Target, a bacterial transferase (the sequence may be one domain of it): MAGVKVSKGGRVNGHTCFYGRGYVSIGEDTWIGPRCRFYTHPNAEIVIGDNCDIAPEVAFVTGTHEIGSEMRRAGRGYCLPIEVGDGCWIGARTTILGGVHIGKGSVIAAGSVVVGDIPPNALAAGVPARVKRRLER
Starting binder, an 89-residue minibinder: GSLFDFSSASPVEGLADNGLELLKYSGEALREAIRAFKRLYDAGEIDDDEAEWLARKLRRKAPRLSPVTARRAREFAAEVLEYMERKRQ

Folding the sequences together gives this model.
Amino acid sequence: MAGVKVSKGGRVNGHTCFYGRGYVSIGEDTWIGPRCRFYTHPNAEIVIGDNCDIAPEVAFVTGTHEIGSEMRRAGRGYCLPIEVGDGCWIGARTTILGGVHIGKGSVIAAGSVVVGDIPPNALAAGVPARVKRRLER
Amino acid sequence: GSLFDFSSASPVEGLADNGLELLKYSGEALREAIRAFKRLYDAGEIDDDEAEWLARKLRRKAPRLSPVTARRAREFAAEVLEYMERKRQ
Repeated sequence: MAGVKVSKGGRVNGHTCFYGRGYVSIGEDTWIGPRCRFYTHPNAEIVIGDNCDIAPEVAFVTGTHEIGSEMRRAGRGYCLPIEVGDGCWIGARTTILGGVHIGKGSVIAAGSVVVGDIPPNALAAGVPARVKRRLER
Repeated sequence: GSLFDFSSASPVEGLADNGLELLKYSGEALREAIRAFKRLYDAGEIDDDEAEWLARKLRRKAPRLSPVTARRAREFAAEVLEYMERKRQ
């Protein structure tokens, strides 16, 4: 059973889609921009904290594969959870991969691909995203 | 120099990445990682939010590590949280 929980004041804007049967939790006063995509799996939650701004066309991709042989590079499939801490600003068209925890108060520049954890209060950008500087609390 | 300074923009990120890698190889690495954390935290280069994030990261990664490395990662996380608690009092 798919479960999407939207807390008080949270908003999910138009044409944002939730695929799969996994759990998604969206915190208080968090805005999910239009045309975002949540690729969920039952054993890999997507948790977005309070007071976040998720810009349009952001993708959350919990599923992946082991790299297989040349006969078929997409090997055994598995999934890893995603967590976005409170107060984050995720720029448009960012892709966030499974297993990523973005620390609270961080900013991800538009168009980034986040493949690893981001510490709190950091500006990160790029493909793959890298911390560019710390942000004041 | 700079080739080995992955943490120039984020000391806590550098400690996390280097720590997890080194914990694969020895228990001495665990003690060195804890000492590095304490030094950076005492110097104000890692704040409470970053320390908490580090501890959570170590615990989240532990199930994907070998049993020995997982125990070291969980121990590192516990030491981080315990040290924070002592210093906040």

The starting binder meets the target mainly through its third helix. There, binder Asp49 pairs with target Lys104 and Arg137, Glu50 with Arg134, Arg56 with Glu83, and Lys57 and Arg60 with Asp117. Binder Trp53 lies across target Asp117, Ile118, Pro119 and Pro120. Nearer the binder's front end, Ala9 and Ser10 rest on target Val131, while Val12 and Glu13 rest on Pro119. The site is therefore a mix of charges, prolines and a small greasy patch.

Structures and outcomes alike are computed: a model judges each change in binding from a predicted interface, and nothing here is measured. Each step is compared with the running best, the design that has come out on top so far.

## Step 1: A9V and A16K

Q: Tell me what A9V plus A16K does to affinity for the target.

A: Lowers it, by prediction, so the starting design stays the running best. Ala9 is a loop residue touching target Val131; Ala16, on the first helix, has no steady target contact. The model can't place the new interface with confidence, so the contacts don't show which substitution is to blame.

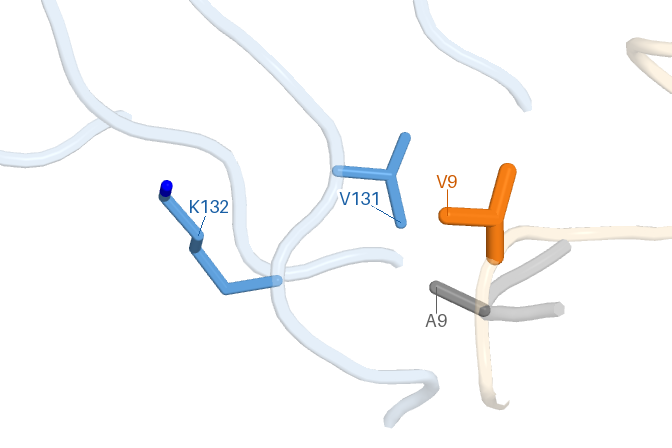
A9V up close, with the old side chain in gray, the new one in orange and target residues Val131 and Lys132 in blue. Throughout, dashed lines are the polar contacts of just the one model drawn; the text goes by what most predictions agree on, which may be fewer bonds.

## Step 2: A9V alone

Q: Is this binder a worse binder after A9V than the running best is?

A: No, it is predicted to bind about the same, and the running best doesn't change. Val9 keeps the contact with target Val131 and adds Lys132. Both old and new side chains are nonpolar, which probably suits Val131 either way. In this background, suspicion for the previous step shifts to Lys16, or to the pair together.

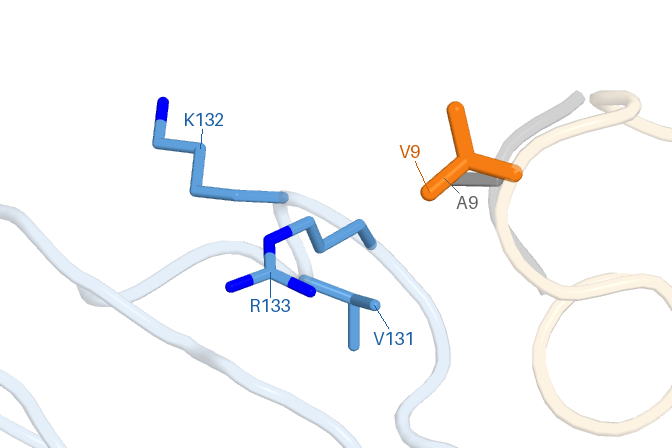
A9V up close, beside target residues Val131, Lys132 and Arg133.

## Step 3: W53Y and K57R

Q: Is W53Y with K57R expected to be affinity-enhancing or affinity-reducing?

A: Expected to be reducing; the running best stands. Both residues sit on the third helix. Trp53 covers target Asp117, Ile118, Pro119 and Pro120 and hydrogen-bonds to the backbone of Ile118, while Lys57 pairs with Asp117. The new pose is too uncertain to read. Arg57 keeps the positive charge, so the smaller Tyr53 may be the costlier substitution, though the pair doesn't prove it.

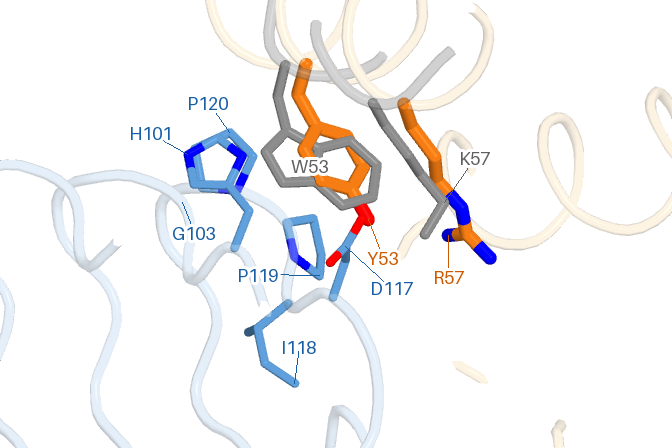
W53Y up close, from the variant that also carries K57R, near target residues His101, Gly103, Asp117, Ile118, Pro119 and Pro120.

## Step 4: W53Y and R60L

Q: For the W53Y plus R60L variant, indicate the direction of any change in binding to the target.

A: Downward: binding is predicted to deteriorate, and the running best stays. Tyr53 again replaces the broad Trp. Arg60, further along the same helix, gives up its salt bridge with target Asp117 and its hydrogen bond to the backbone of Gly99, neither of which Leu's side chain can make. The pose is again unsettled, so the blame can't be divided.

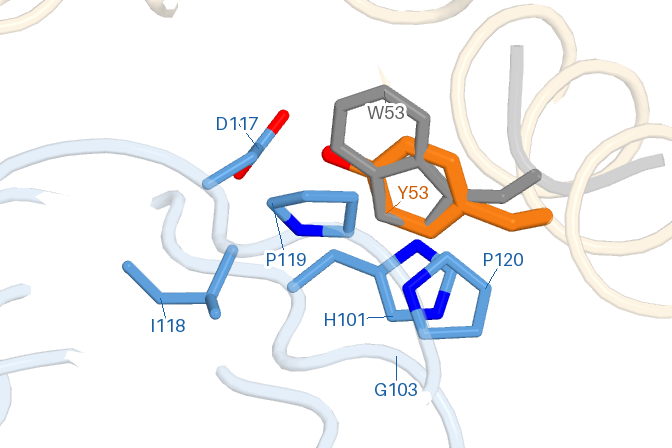
W53Y up close, from the variant that also carries R60L, near target residues His101, Gly103, Asp117, Ile118, Pro119 and Pro120.

## Step 5: A9G, D49S and R56I

Q: Is it true that A9G, D49S and R56I together would leave binding to the target unaffected?

A: No, binding would drop, the model predicts; the running best is kept. On the third helix, Asp49 pairs with target Lys104 and Arg137, and Arg56 pairs with Glu83 while lying against His101. Uncharged Ser and Ile can't form those salt bridges, a likely reason for the loss. No reliable pose emerges, and the three substitutions aren't separated.

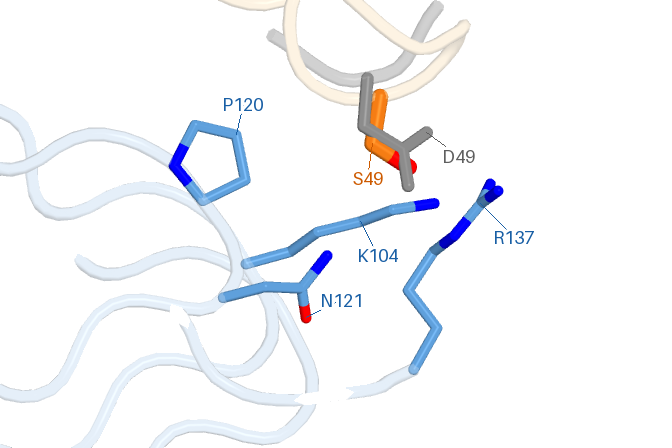
D49S up close, from the variant with A9G and R56I, near target residues Lys104, Pro120, Asn121 and Arg137.

## Step 6: V12T, E13L and K61A

Q: Tell me what V12T, E13L and K61A do to affinity for the target.

A: They leave it unchanged, as predicted, and the running best remains. On the first helix, Thr12 loses Val12's contact with target Pro119, but Leu13 keeps Glu13's. On the third, Lys61 had only a faint contact with Asp117 to lose. Nearby, binder Arg60 trades Asp117 and Gly99 for a salt bridge with Glu83, and Arg56 leaves His101. Gains and losses may simply cancel.

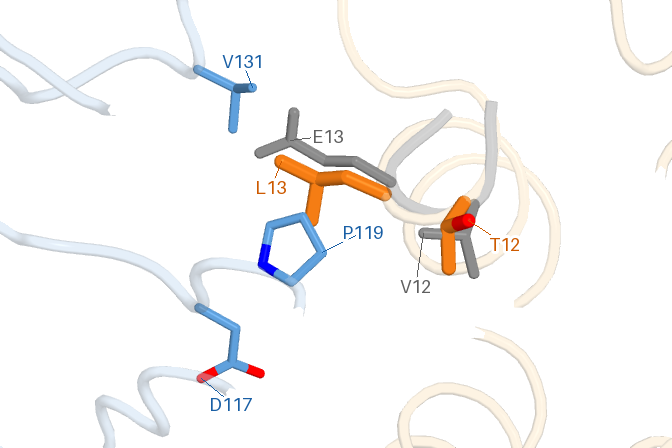
V12T and E13L up close, from the variant that also carries K61A, near target residues Asp117, Pro119 and Val131.

## Step 7: E13I

Q: Is this binder a worse binder after E13I than the running best is?

A: No, the prediction is that it binds about the same, so the running best holds. Position 13 touches target Pro119 before and after. Glu's charge has no partner there in the model, which probably explains why a nonpolar side chain can stand in without cost.

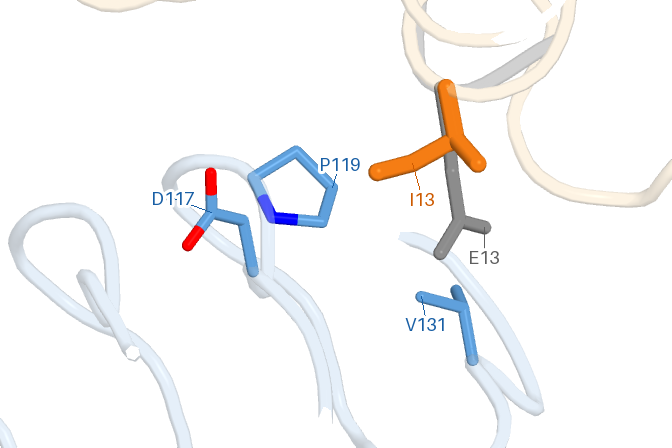
E13I up close, beside target residues Asp117, Pro119 and Val131.

## Step 8: D49R, R56Q and R60D

Q: Is the trio D49R, R56Q and R60D expected to be affinity-enhancing or affinity-reducing?

A: Expected to be reducing; the running best is unchanged. All three substitutions are on the third helix. Arg49 would bring positive charge to target Lys104 and Arg137, and Asp60 negative charge to Asp117, while Gln56 gives up the charge that paired with Glu83. Like charges repel, a likely cause, though the new pose is uncertain and no one substitution can be singled out.

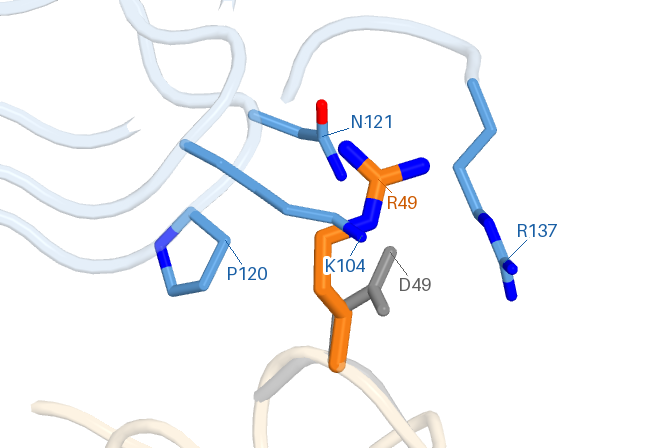
D49R up close, from the variant with R56Q and R60D laid onto the earlier design's pose, near target residues Lys104, Pro120, Asn121 and Arg137.

## Step 9: E13L and K57V

Q: For the E13L plus K57V variant, indicate the direction of any change in binding to the target.

A: Upward: binding is predicted to improve, and this variant becomes the running best. Leu13 still rests on target Pro119. Val57 swaps a salt bridge with Asp117 for contact with His101 and Asp117. Binder Lys61 now pairs with Asp117, Arg60 moves to Glu83, and Trp53 reaches His101. The nonpolar Val probably suits the face of His101, but the pair shares the credit.

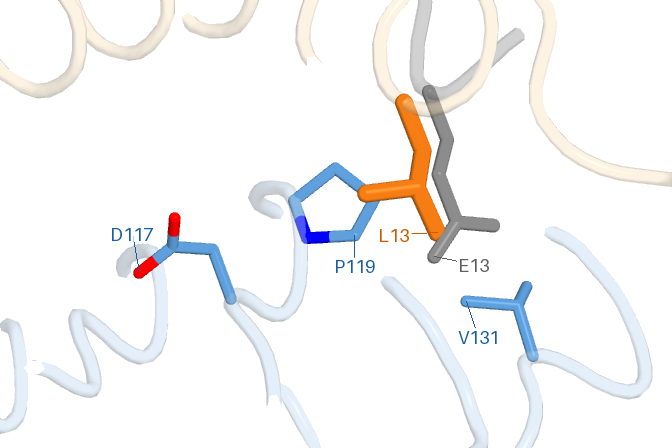
E13L up close, from the variant that also carries K57V, near target residues Asp117, Pro119 and Val131.

## Step 10: G14A, R56H and R60M

Q: Is it true that G14A, R56H and R60M together would leave binding to the target unaffected?

A: No, binding would rise, according to the prediction, and the trio is carried forward as the running best. Position 14, on the first helix, touches nothing on the target before or after. On the third helix, His56 hydrogen-bonds to target Glu83 in place of Arg's salt bridge. Met60 gives up Glu83 and the backbone of Pro81 to lie against His101, where its nonpolar side chain may fit better. Which substitution matters most is unknown.

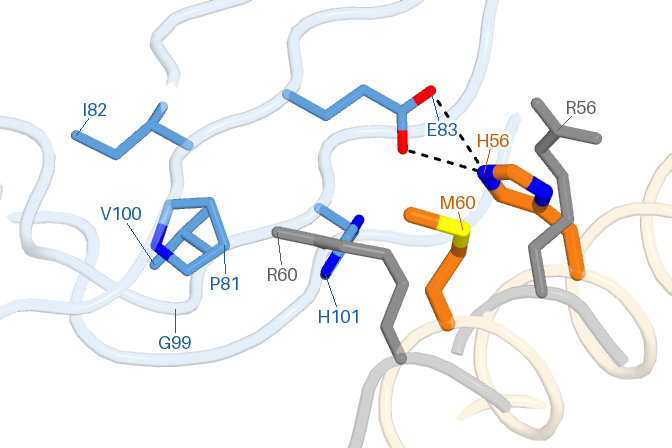
R56H and R60M up close, from the variant that also carries G14A, near target residues Pro81, Ile82, Glu83, Gly99, Val100 and His101.

## Step 11: A16K

Q: Tell me what A16K does to affinity for the target.

A: Raises it, and by a large margin in the prediction; the variant becomes the running best. Ala16 had no steady contact, whereas Lys16 forms a salt bridge with target Asp117. Binder Lys61 also gains a hydrogen bond to the backbone of Gly99. In step 1 this substitution came with a loss, but Lys57 and Arg60 were then already paired with Asp117. With both gone, the acid may have more need of a new positive partner.

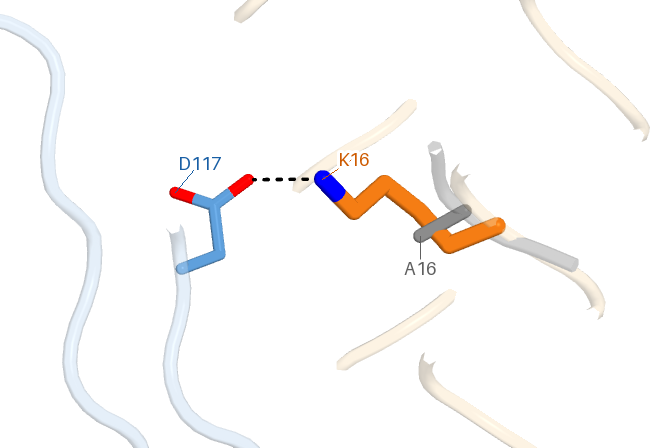
A16K up close, beside target residue Asp117.

## Step 12: L13H, D49E and V57L

Q: Is this binder a worse binder after L13H, D49E and V57L than the running best is?

A: Yes, it is predicted to bind far worse, and the running best stays. Yet most contacts survive. His13 still meets target Pro119 and hydrogen-bonds to the backbone of Asp117, Glu49 keeps its salt bridges with Lys104 and Arg137 but leaves Pro120, and Leu57 still covers His101. Binder His56 loses some contact with Glu83. These small shifts don't explain so large a drop.

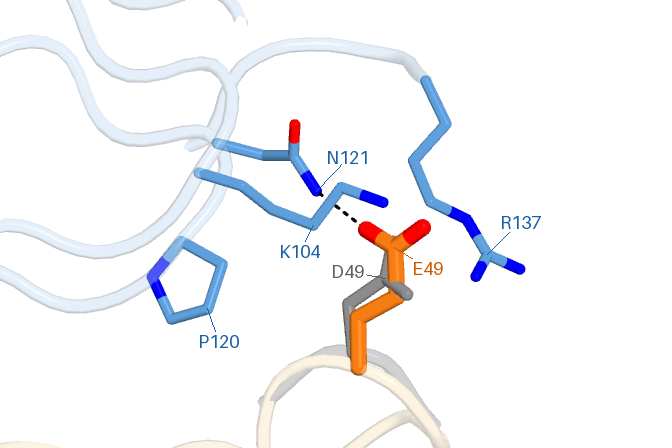
D49E up close, from the variant with L13H and V57L, near target residues Lys104, Pro120, Asn121 and Arg137.

## Step 13: K16E, E45D and E50K

Q: Is the set K16E, E45D and E50K expected to be affinity-enhancing or affinity-reducing?

A: Expected to be reducing, strongly so; the running best is kept. Lys16 pairs with target Asp117 and Glu50, on the third helix, with Arg134. Both substitutions reverse the charge, so attraction likely turns to repulsion. Loop residue Glu45 bonds to Arg134 through its backbone, so its side chain may matter less. The new pose can't be trusted in detail, and the effects aren't separated.

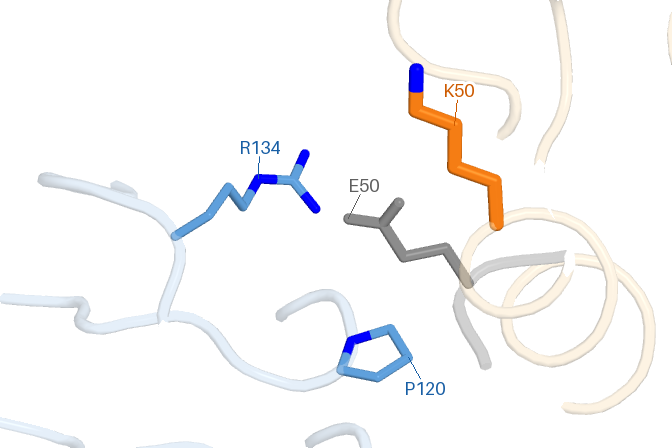
E50K up close, from the variant with K16E and E45D, near target residues Pro120 and Arg134.

## Step 14: K16V, E45L and H56F

Q: For the K16V, E45L and H56F variant, indicate the direction of any change in binding to the target.

A: Downward: binding is predicted to deteriorate greatly, leaving the running best in place. Val16 retains only a trace of contact with target Asp117, and Phe56 touches Glu83 and His101 but loses the hydrogen bond to Glu83. Leu45 keeps the backbone bond to Arg134. Binder Lys61 also lets go of Gly99. Nonpolar side chains can't answer the two target acids, a probable factor in the combined loss.

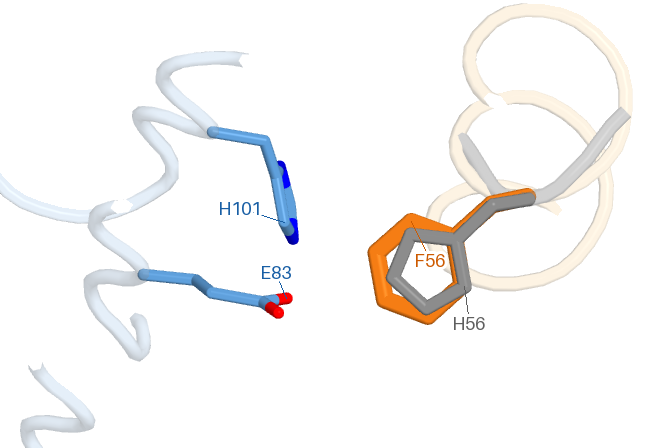
H56F up close, from the variant with K16V and E45L, near target residues Glu83 and His101.

## Step 15: S10W and I46W

Q: Is it true that S10W with I46W would leave binding to the target unaffected?

A: No, binding would drop sharply, the model predicts, and the running best stands. Ser10 is a small loop residue against target Val131; Ile46, in another loop, only grazes Arg134. Trp is much bulkier than either, so crowding is a fair guess, but the model finds no dependable pose and the two aren't tested apart.

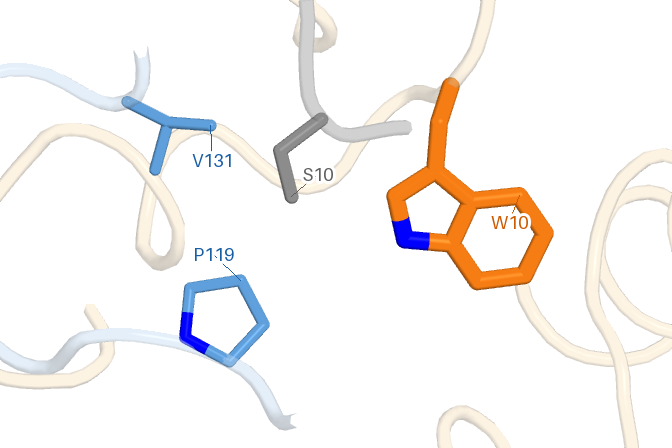
S10W up close, from the variant with I46W laid onto the earlier design's pose, near target residues Pro119 and Val131.

## Step 16: A9V, N18Q and E45A

Q: Tell me what A9V, N18Q and E45A do to affinity for the target.

A: They raise it, by prediction, and the variant becomes the running best. The contacts hardly move: Val9 stays on target Val131, position 18 on the first helix touches nothing, and Ala45 keeps the backbone bond to Arg134. They don't explain the gain, and A9V alone was neutral on the starting design.

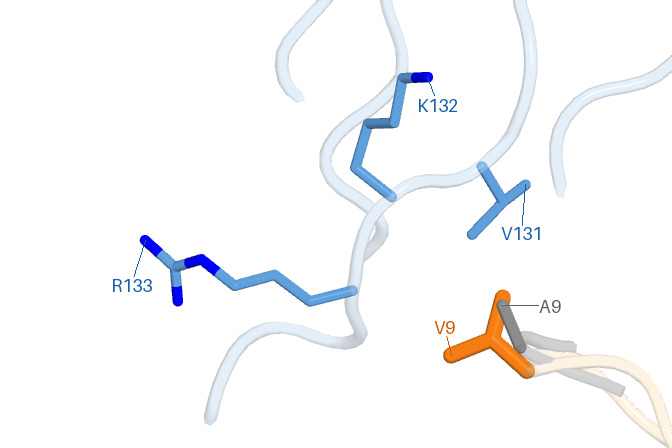
A9V up close, from the variant with N18Q and E45A, near target residues Val131, Lys132 and Arg133.

## Step 17: V9E, A45E and K61N

Q: Is this binder a worse binder after V9E, A45E and K61N than the running best is?

A: Yes, it is predicted to bind worse, so the running best remains. Glu9 still touches target Val131, and Glu45 keeps the backbone bond to Arg134. The clearest change is at position 61, where Lys had paired with Asp117 and bonded to the backbone of Gly99. Uncharged Asn can't replace that salt bridge, a likely contributor, though the trio isn't split.

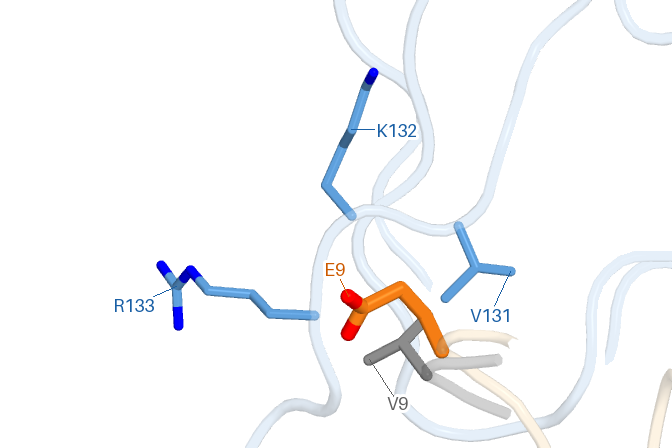
V9E up close, from the variant with A45E and K61N, near target residues Val131, Lys132 and Arg133.

## Step 18: V9P, S10N and L13E

Q: Is the combination V9P, S10N and L13E expected to be affinity-enhancing or affinity-reducing?

A: Expected to be reducing; the running best is unchanged. Pro9 loses target Val131, and Glu13 has only loose contact with Asp117, Pro119 and Val131. Asn10 settles on Pro119, and binder Trp53 gains a hydrogen bond to the backbone of Ile118, evidently without making up the difference. Less nonpolar contact is the likely reason, shared among the three.

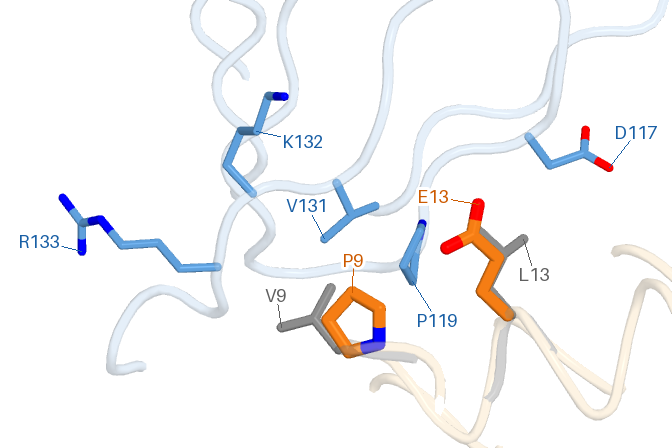
V9P and L13E up close, from the variant that also carries S10N, near target residues Asp117, Pro119, Val131, Lys132 and Arg133.

## Step 19: L13I

Q: For the L13I variant, indicate the direction of any change in binding to the target.

A: Downward: binding is predicted to deteriorate, and the running best is kept. Ile13 touches target Asp117 and Ile118 as well as Pro119, so the contacts don't explain the loss. Leu and Ile are equally greasy and differ only in shape, which may be what counts here.

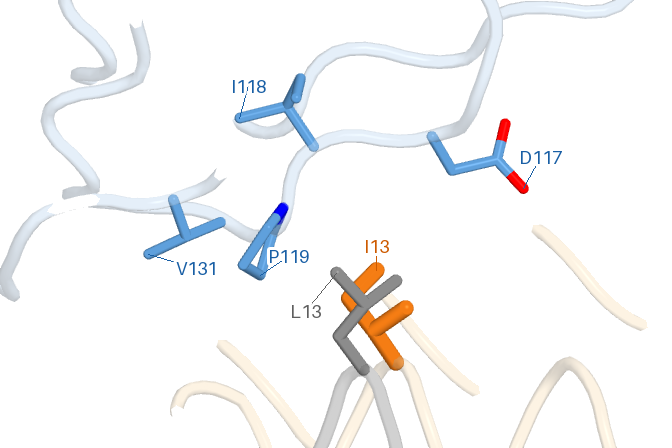
L13I up close, beside target residues Asp117, Ile118, Pro119 and Val131.

## What this target wants from a binder

The best design overall is the one from step 16, predicted to bind far better than the start: GSLFDFSSVSPVLALKDQGLELLKYSGEALREAIRAFKRLYDAGAIDDDEAEWLAHVLRMKAPRLSPVTARRAREFAAEVLEYMERKRQ

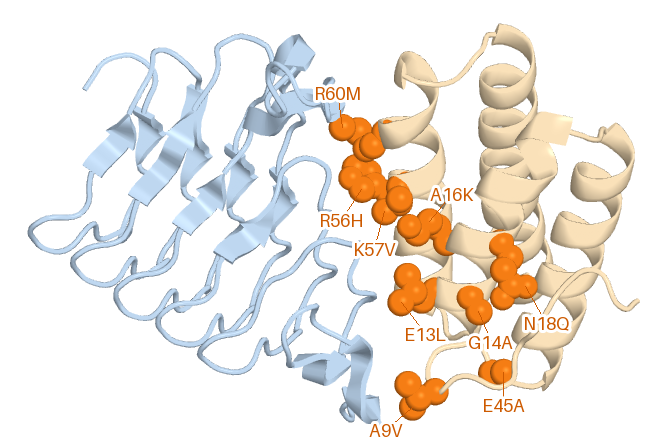
The whole final complex, with the target in pale blue, the binder in pale orange and the side chains that differ from the start as orange spheres.

The predictions favor matching the target's charges. Lys16 has the clearest support, since A16K alone brings a large predicted gain through target Asp117, though only after the neighboring positions have changed. Lys61 shares that acid; losing it was harmless early but came with a loss later. Asp49 belongs between Lys104 and Arg137, and Glu50 opposite Arg134. Every replacement tried at either position came with a predicted loss, always in company.

They also favor nonpolar or aromatic side chains over the prolines and His101. Trp53 spans the proline patch, and Tyr failed there in two pairs. Val57 and Met60 face His101, and His56 bonds to Glu83; all three arrived in groups that gained. Leu13 suits Pro119: Ile matched Glu on the starting design but fell short of Leu later. Val9 is a reasonable choice against Val131, though its own benefit is unproven.

What to avoid, on these predictions, is reversed charge beside Asp117, Lys104, Arg137 or Arg134, and probably Trp at positions 10 and 46. Position 45 bonds through its backbone, so contacts say little about its best side chain. Context matters too: A16K and E13I both fared differently as the design around them changed, so a substitution that fails once may merit another try.